# Minibinder mutations at an arginine-rich site on a HIRAN domain-containing protein

A surface that mixes charged and nonpolar groups requires a binder to cover exposed carbon without stranding the charges beside it. This site on a HIRAN domain-containing protein from Microbacteriaceae posed that problem, with arginines and prolines on loops next to hydrophobic strand residues. All structures and binding outcomes here were computed, not measured.

Target sequence: MKFFPFRRGDANPLPADDRGSGKLGDYDYELRPGSRRGDTLLGLADSRPHQDEIARVLALGEDEITAVIPRRTLEEERVDAPMPVRLFAAQRPSGLVGHVPRGLENVVDAALARLAEAGGSPRIPARIVTAKGGLRVQLLMHETRG

Starting 70-residue minibinder: SDEEELARVREEYKDRPDDVMYSDLSIAAQKNDEAARDPKLSPEERRRARRRHRAVTKYLEEFMDRQAAR

Each design was made by mutating the best binder so far, called the baseline, and was compared with it.

## The binder's C-terminal end and helix 2

The Q67M design outperformed the starting binder in silico and became the baseline. Near the end of binder helix 3, both residues made a backbone hydrogen bond to target R92 and lay against target P93. Methionine may have suited the nonpolar proline ring better, although the unchanged contacts did not explain the gain.

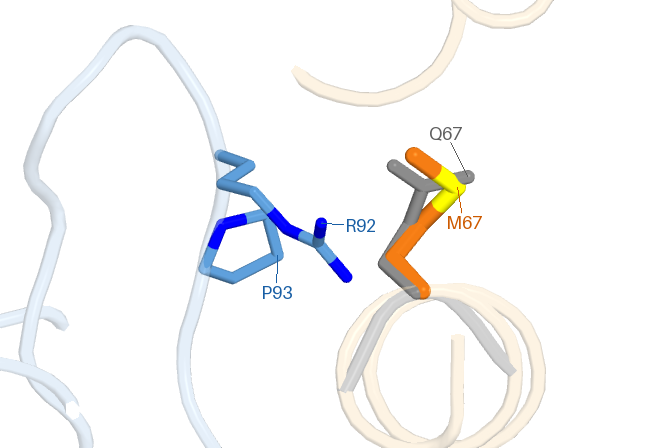
Q67M beside target R92 and P93, with the old side chain gray, the new one orange and target residues blue. The close-ups each come from a single predicted structure, whose polar contacts are dashed; the text counts only contacts that most of the models share.

Combining Q30K, A68Y and R70Y gave a design that greatly underperformed in silico. In the baseline, binder Q30 grazed target A116, G120 and P122, binder A68 rested on target S94, and binder R70 made a backbone hydrogen bond to target R92. The mutant could not be placed reliably on the target, leaving the cause unresolved.

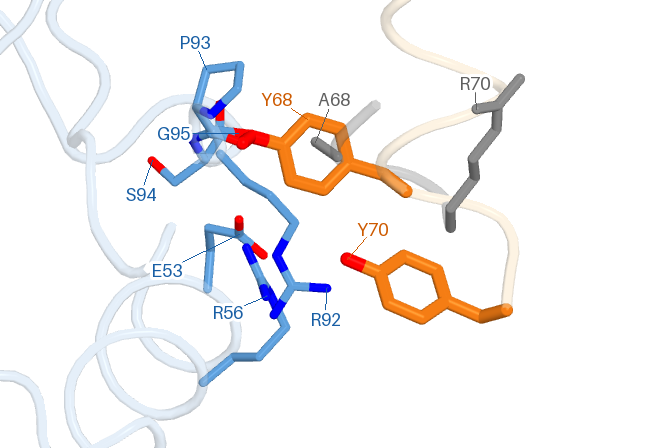
A68Y and R70Y near target R92, P93, S94 and G95.

D33Y outperformed the baseline in silico by a wide margin and was carried forward. The aspartate, on binder helix 2, had only brushed target R71 and R72, whereas tyrosine lay against R71 and hydrogen-bonded to it. Binder Q30 gained a hydrogen bond to target R71 and contact with A116, and binder R37 bonded to the target R72 backbone. The ring probably gave the arginine a broad surface to rest on.

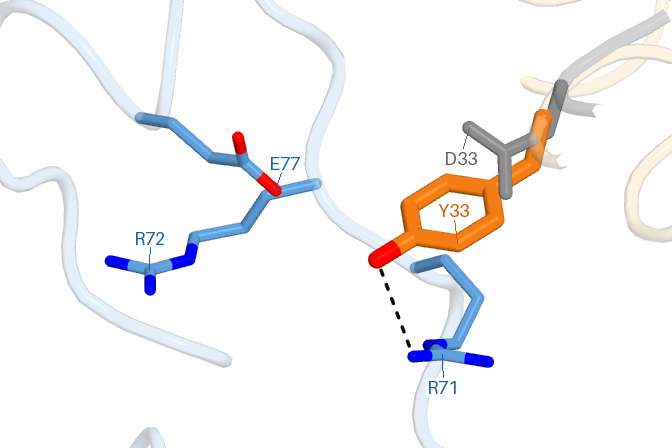
D33Y with target R71, R72 and E77.

With S23N, the binder underperformed in silico. Serine at this helix 2 position had no persistent target contact, and asparagine only just reached target S121, which did little to explain the loss.

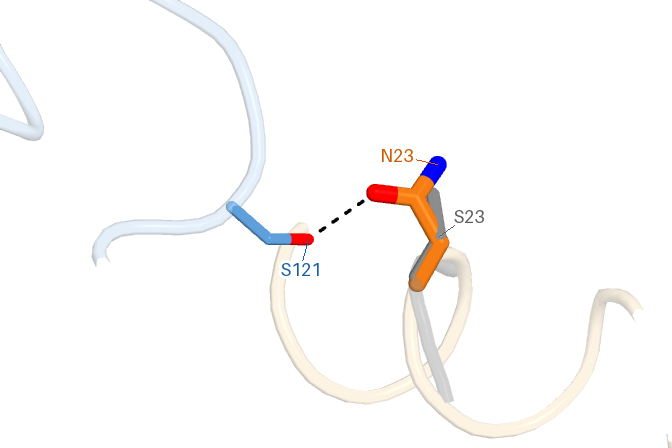
S23N next to target S121.

E62Q performed about as well as the baseline in silico and was not kept. Neither residue at this helix 3 position consistently touched the target.

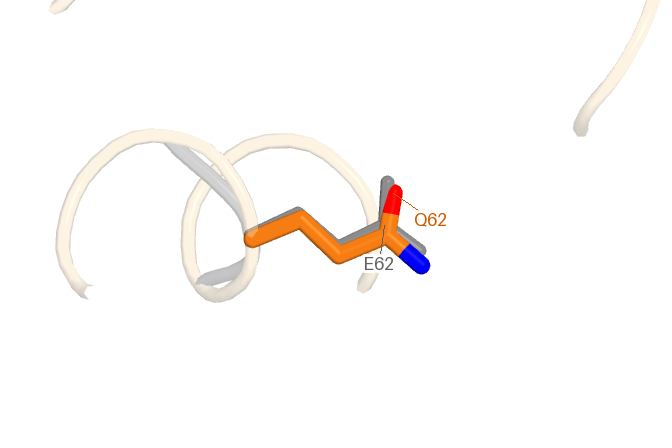
E62Q, with no target residue near enough to be drawn.

## The target's R71–E77 stretch and nonpolar patch

A design carrying Q30E, Y33F and M67T roughly matched the baseline in silico and was set aside. Binder E30 replaced a hydrogen bond to target R71 with a salt bridge, while binder F33 stayed against R71 without tyrosine's hydrogen bond. Binder T67 preserved the contacts with target R92 and P93. The ring may therefore have mattered more than its hydroxyl, unless the other mutations offset a loss.

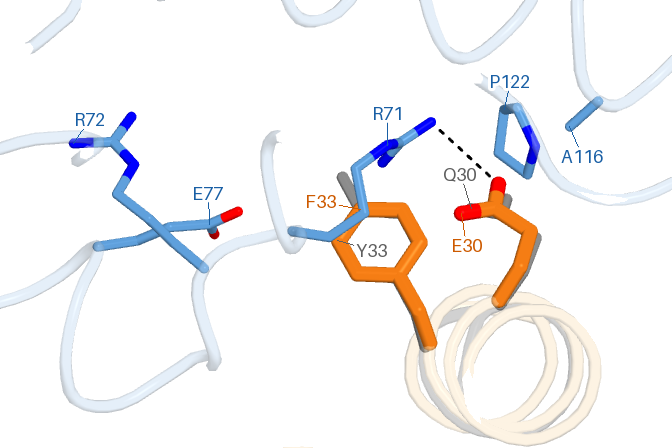
Q30E and Y33F among target R71, E77 and A116.

R50D left performance in silico essentially unchanged, so the baseline stood. Both residues, on binder helix 3, touched target L74. Binder R54 lost its salt bridge to target E75 while binder H53 gained contact with target R71, changes that may have cancelled.

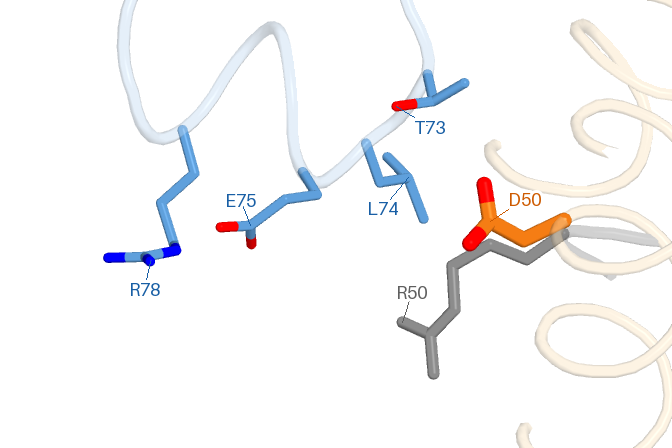
R50D near target T73, L74, E75 and R78.

The Y22V design was about level with the baseline in silico and was not adopted. Valine, on binder helix 2, still covered target V68 and F88 but touched P93 instead of R123. Binder S26 and I27 settled against target P122, while polar links from binder S26 and R37 were lost. A smaller hydrophobic side chain apparently sufficed here.

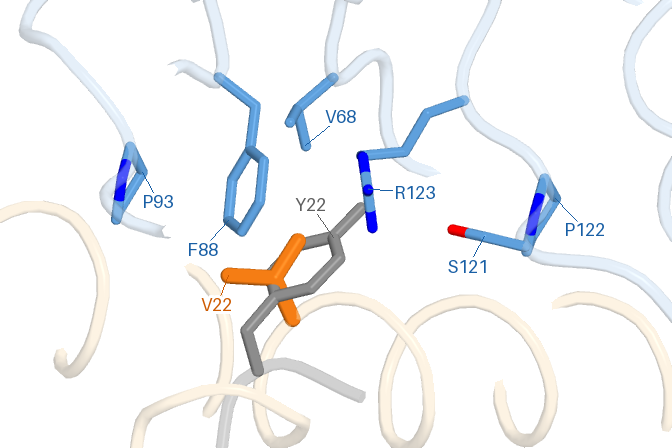
Y22V with target V68, F88, P93 and R123.

R37Y underperformed heavily in silico. The arginine on binder helix 2 had hydrogen-bonded to the target R72 backbone, formed a salt bridge with E77 and leaned on L74. Tyrosine kept only the leucine contact, suggesting that arginine's charge and hydrogen-bond donors were valuable.

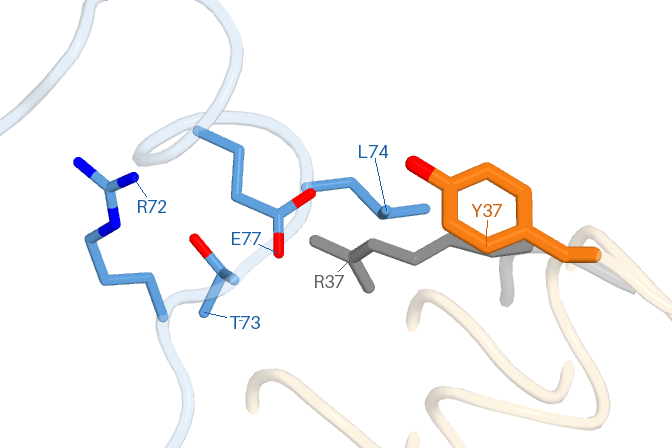
R37Y beside target R72, L74 and E77.

Together, R50L, R54N and R70Q strongly underperformed the baseline in silico. Binder L50 still touched target L74 and binder Q70 hydrogen-bonded to target R92, but binder N54 lost the salt bridge to target E75 and most contact with T73. Hydrogen bonds from binder S26 and R37 also disappeared. The E75 bridge alone seemed an insufficient explanation, since R50D had lost it without penalty, and no single mutation could be blamed.

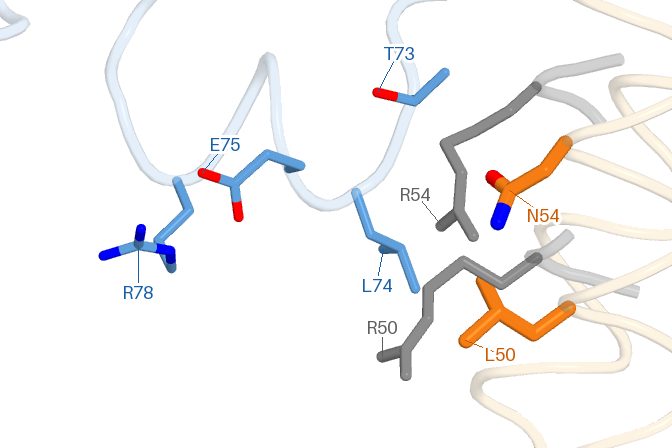
R54N and R50L near target T73, L74 and E75.

The combination of Y22V, S23D and R50D outperformed the baseline in silico, and all three mutations were carried forward. Unlike serine, binder D23 lay against target P122 and formed a salt bridge with R123. Binder V22 covered target V68, F88 and P93, binder D50 stayed on target L74, and binder Y33 gained a hydrogen bond to target E77. Because Y22V and R50D had each been neutral, the new charge pair was a plausible source of the gain, although S23D was never tested alone.

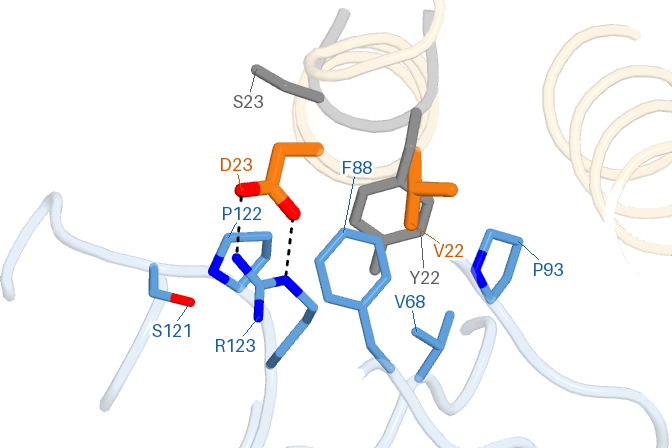
Y22V and S23D with target V68, F88, P122 and R123.

## The target's R92 and R123 loops and the surface between them

R70N made no appreciable difference in silico and was not retained. Asparagine at the binder's C terminus removed a positive charge from beside target R92 and made only glancing contact. Any repulsion at this probably mobile end seemed to cost little.

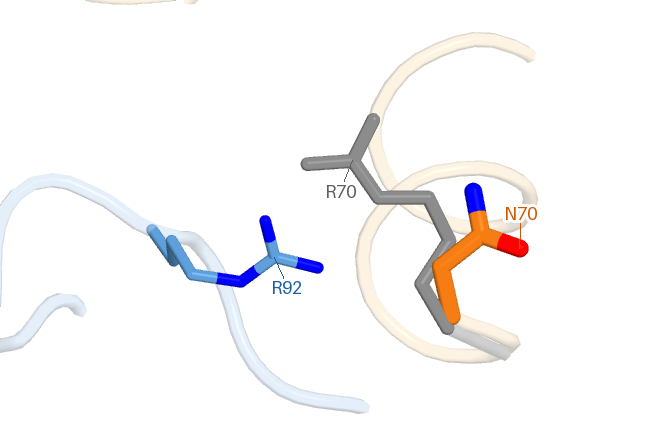
R70N beside target R92.

The design with D23N, R37Q and M67F underperformed in silico. Binder N23 exchanged the salt bridge to target R123 for a hydrogen bond to S121. Binder Q37 kept target L74 but lost R72 and E77, and binder F67 touched target R92 and P93 without the backbone hydrogen bond. Losing the charge pairs was a likely cause, but the three effects were not separated.

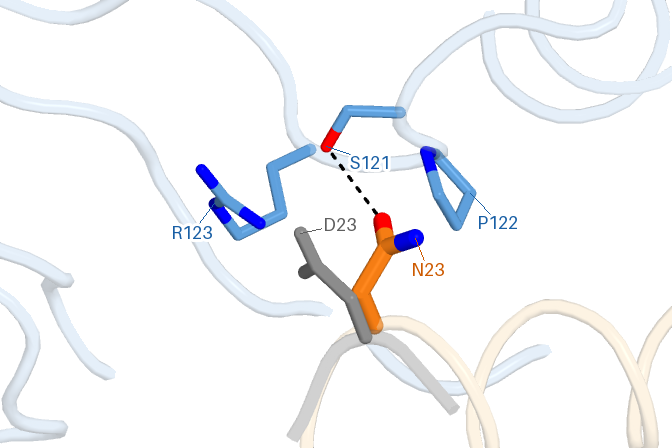
D23N near target S121, P122 and R123.

E34Q was on a par with the baseline in silico and was left out. The glutamate on binder helix 2 had merely skimmed target A116, and glutamine made no lasting contact, so little appeared to be at stake.

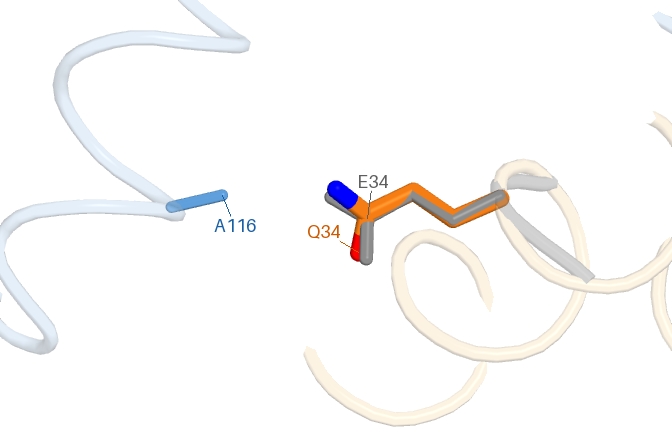
E34Q with target A116.

With V22L, Y33A and D50R, the binder underperformed the baseline in silico. Binder L22 kept valine's contacts and added target R123, while binder R50 added target E75. Binder A33 still touched target R71 but lost the hydrogen bonds to R71 and E77, and binder Q30 also lost its bond to R71. Removal of the ring best fitted the earlier results, though this design did not isolate it.

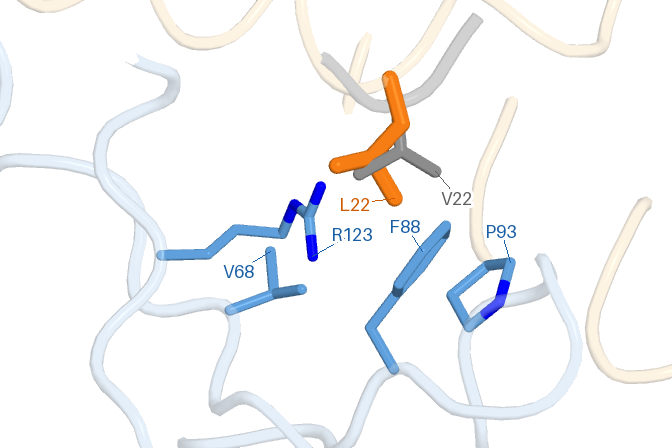
V22L among target V68, F88, P93 and R123.

A68S neither outperformed nor underperformed the baseline appreciably in silico and was not kept. Both small side chains, at the end of binder helix 3, rested on target S94, and the hydroxyl added no evident interaction.

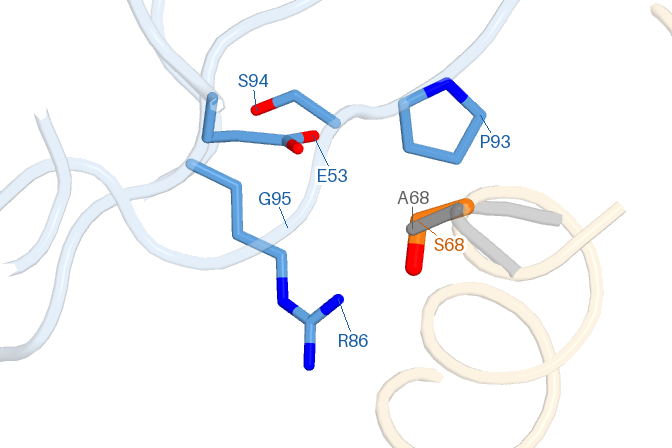
A68S near target R86, P93 and S94.

## The interface as a whole

The best design carried Y22V, S23D, D33Y, R50D and Q67M. It far outperformed the starting binder in silico, and its interface was predicted with confidence.

Final sequence: SDEEELARVREEYKDRPDDVMVDDLSIAAQKNYEAARDPKLSPEERRRADRRHRAVTKYLEEFMDRMAAR

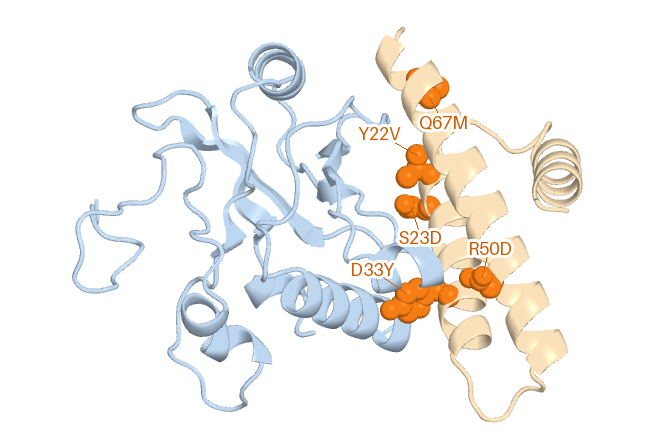
The final complex, with the target pale blue, the binder pale orange and the mutated side chains as orange spheres.

The predictions most clearly favored two features of binder helix 2: an aromatic ring at position 33 against target R71, with tyrosine the best supported, and arginine at position 37 reaching target E77 and the R72 backbone. They also favored aspartate at binder position 23 opposite target R123, at least alongside binder V22 and D50, and methionine at binder position 67 over target P93.

The modelled interface further relied on a hydrophobic side chain at binder position 22 over target V68 and F88, and a polar partner for target R71 at binder position 30. Binder H53, M64 and D65 also made contacts but were never varied, while binder positions 34, 50, 62, 68 and 70 tolerated the single mutations tried.

The predictions disfavored tyrosine at binder position 37 and asparagine at 23. They also disfavored combinations that removed the ring at 33, replaced the arginines at 50, 54 and 70 together, or paired lysine at 30 with tyrosines at 68 and 70.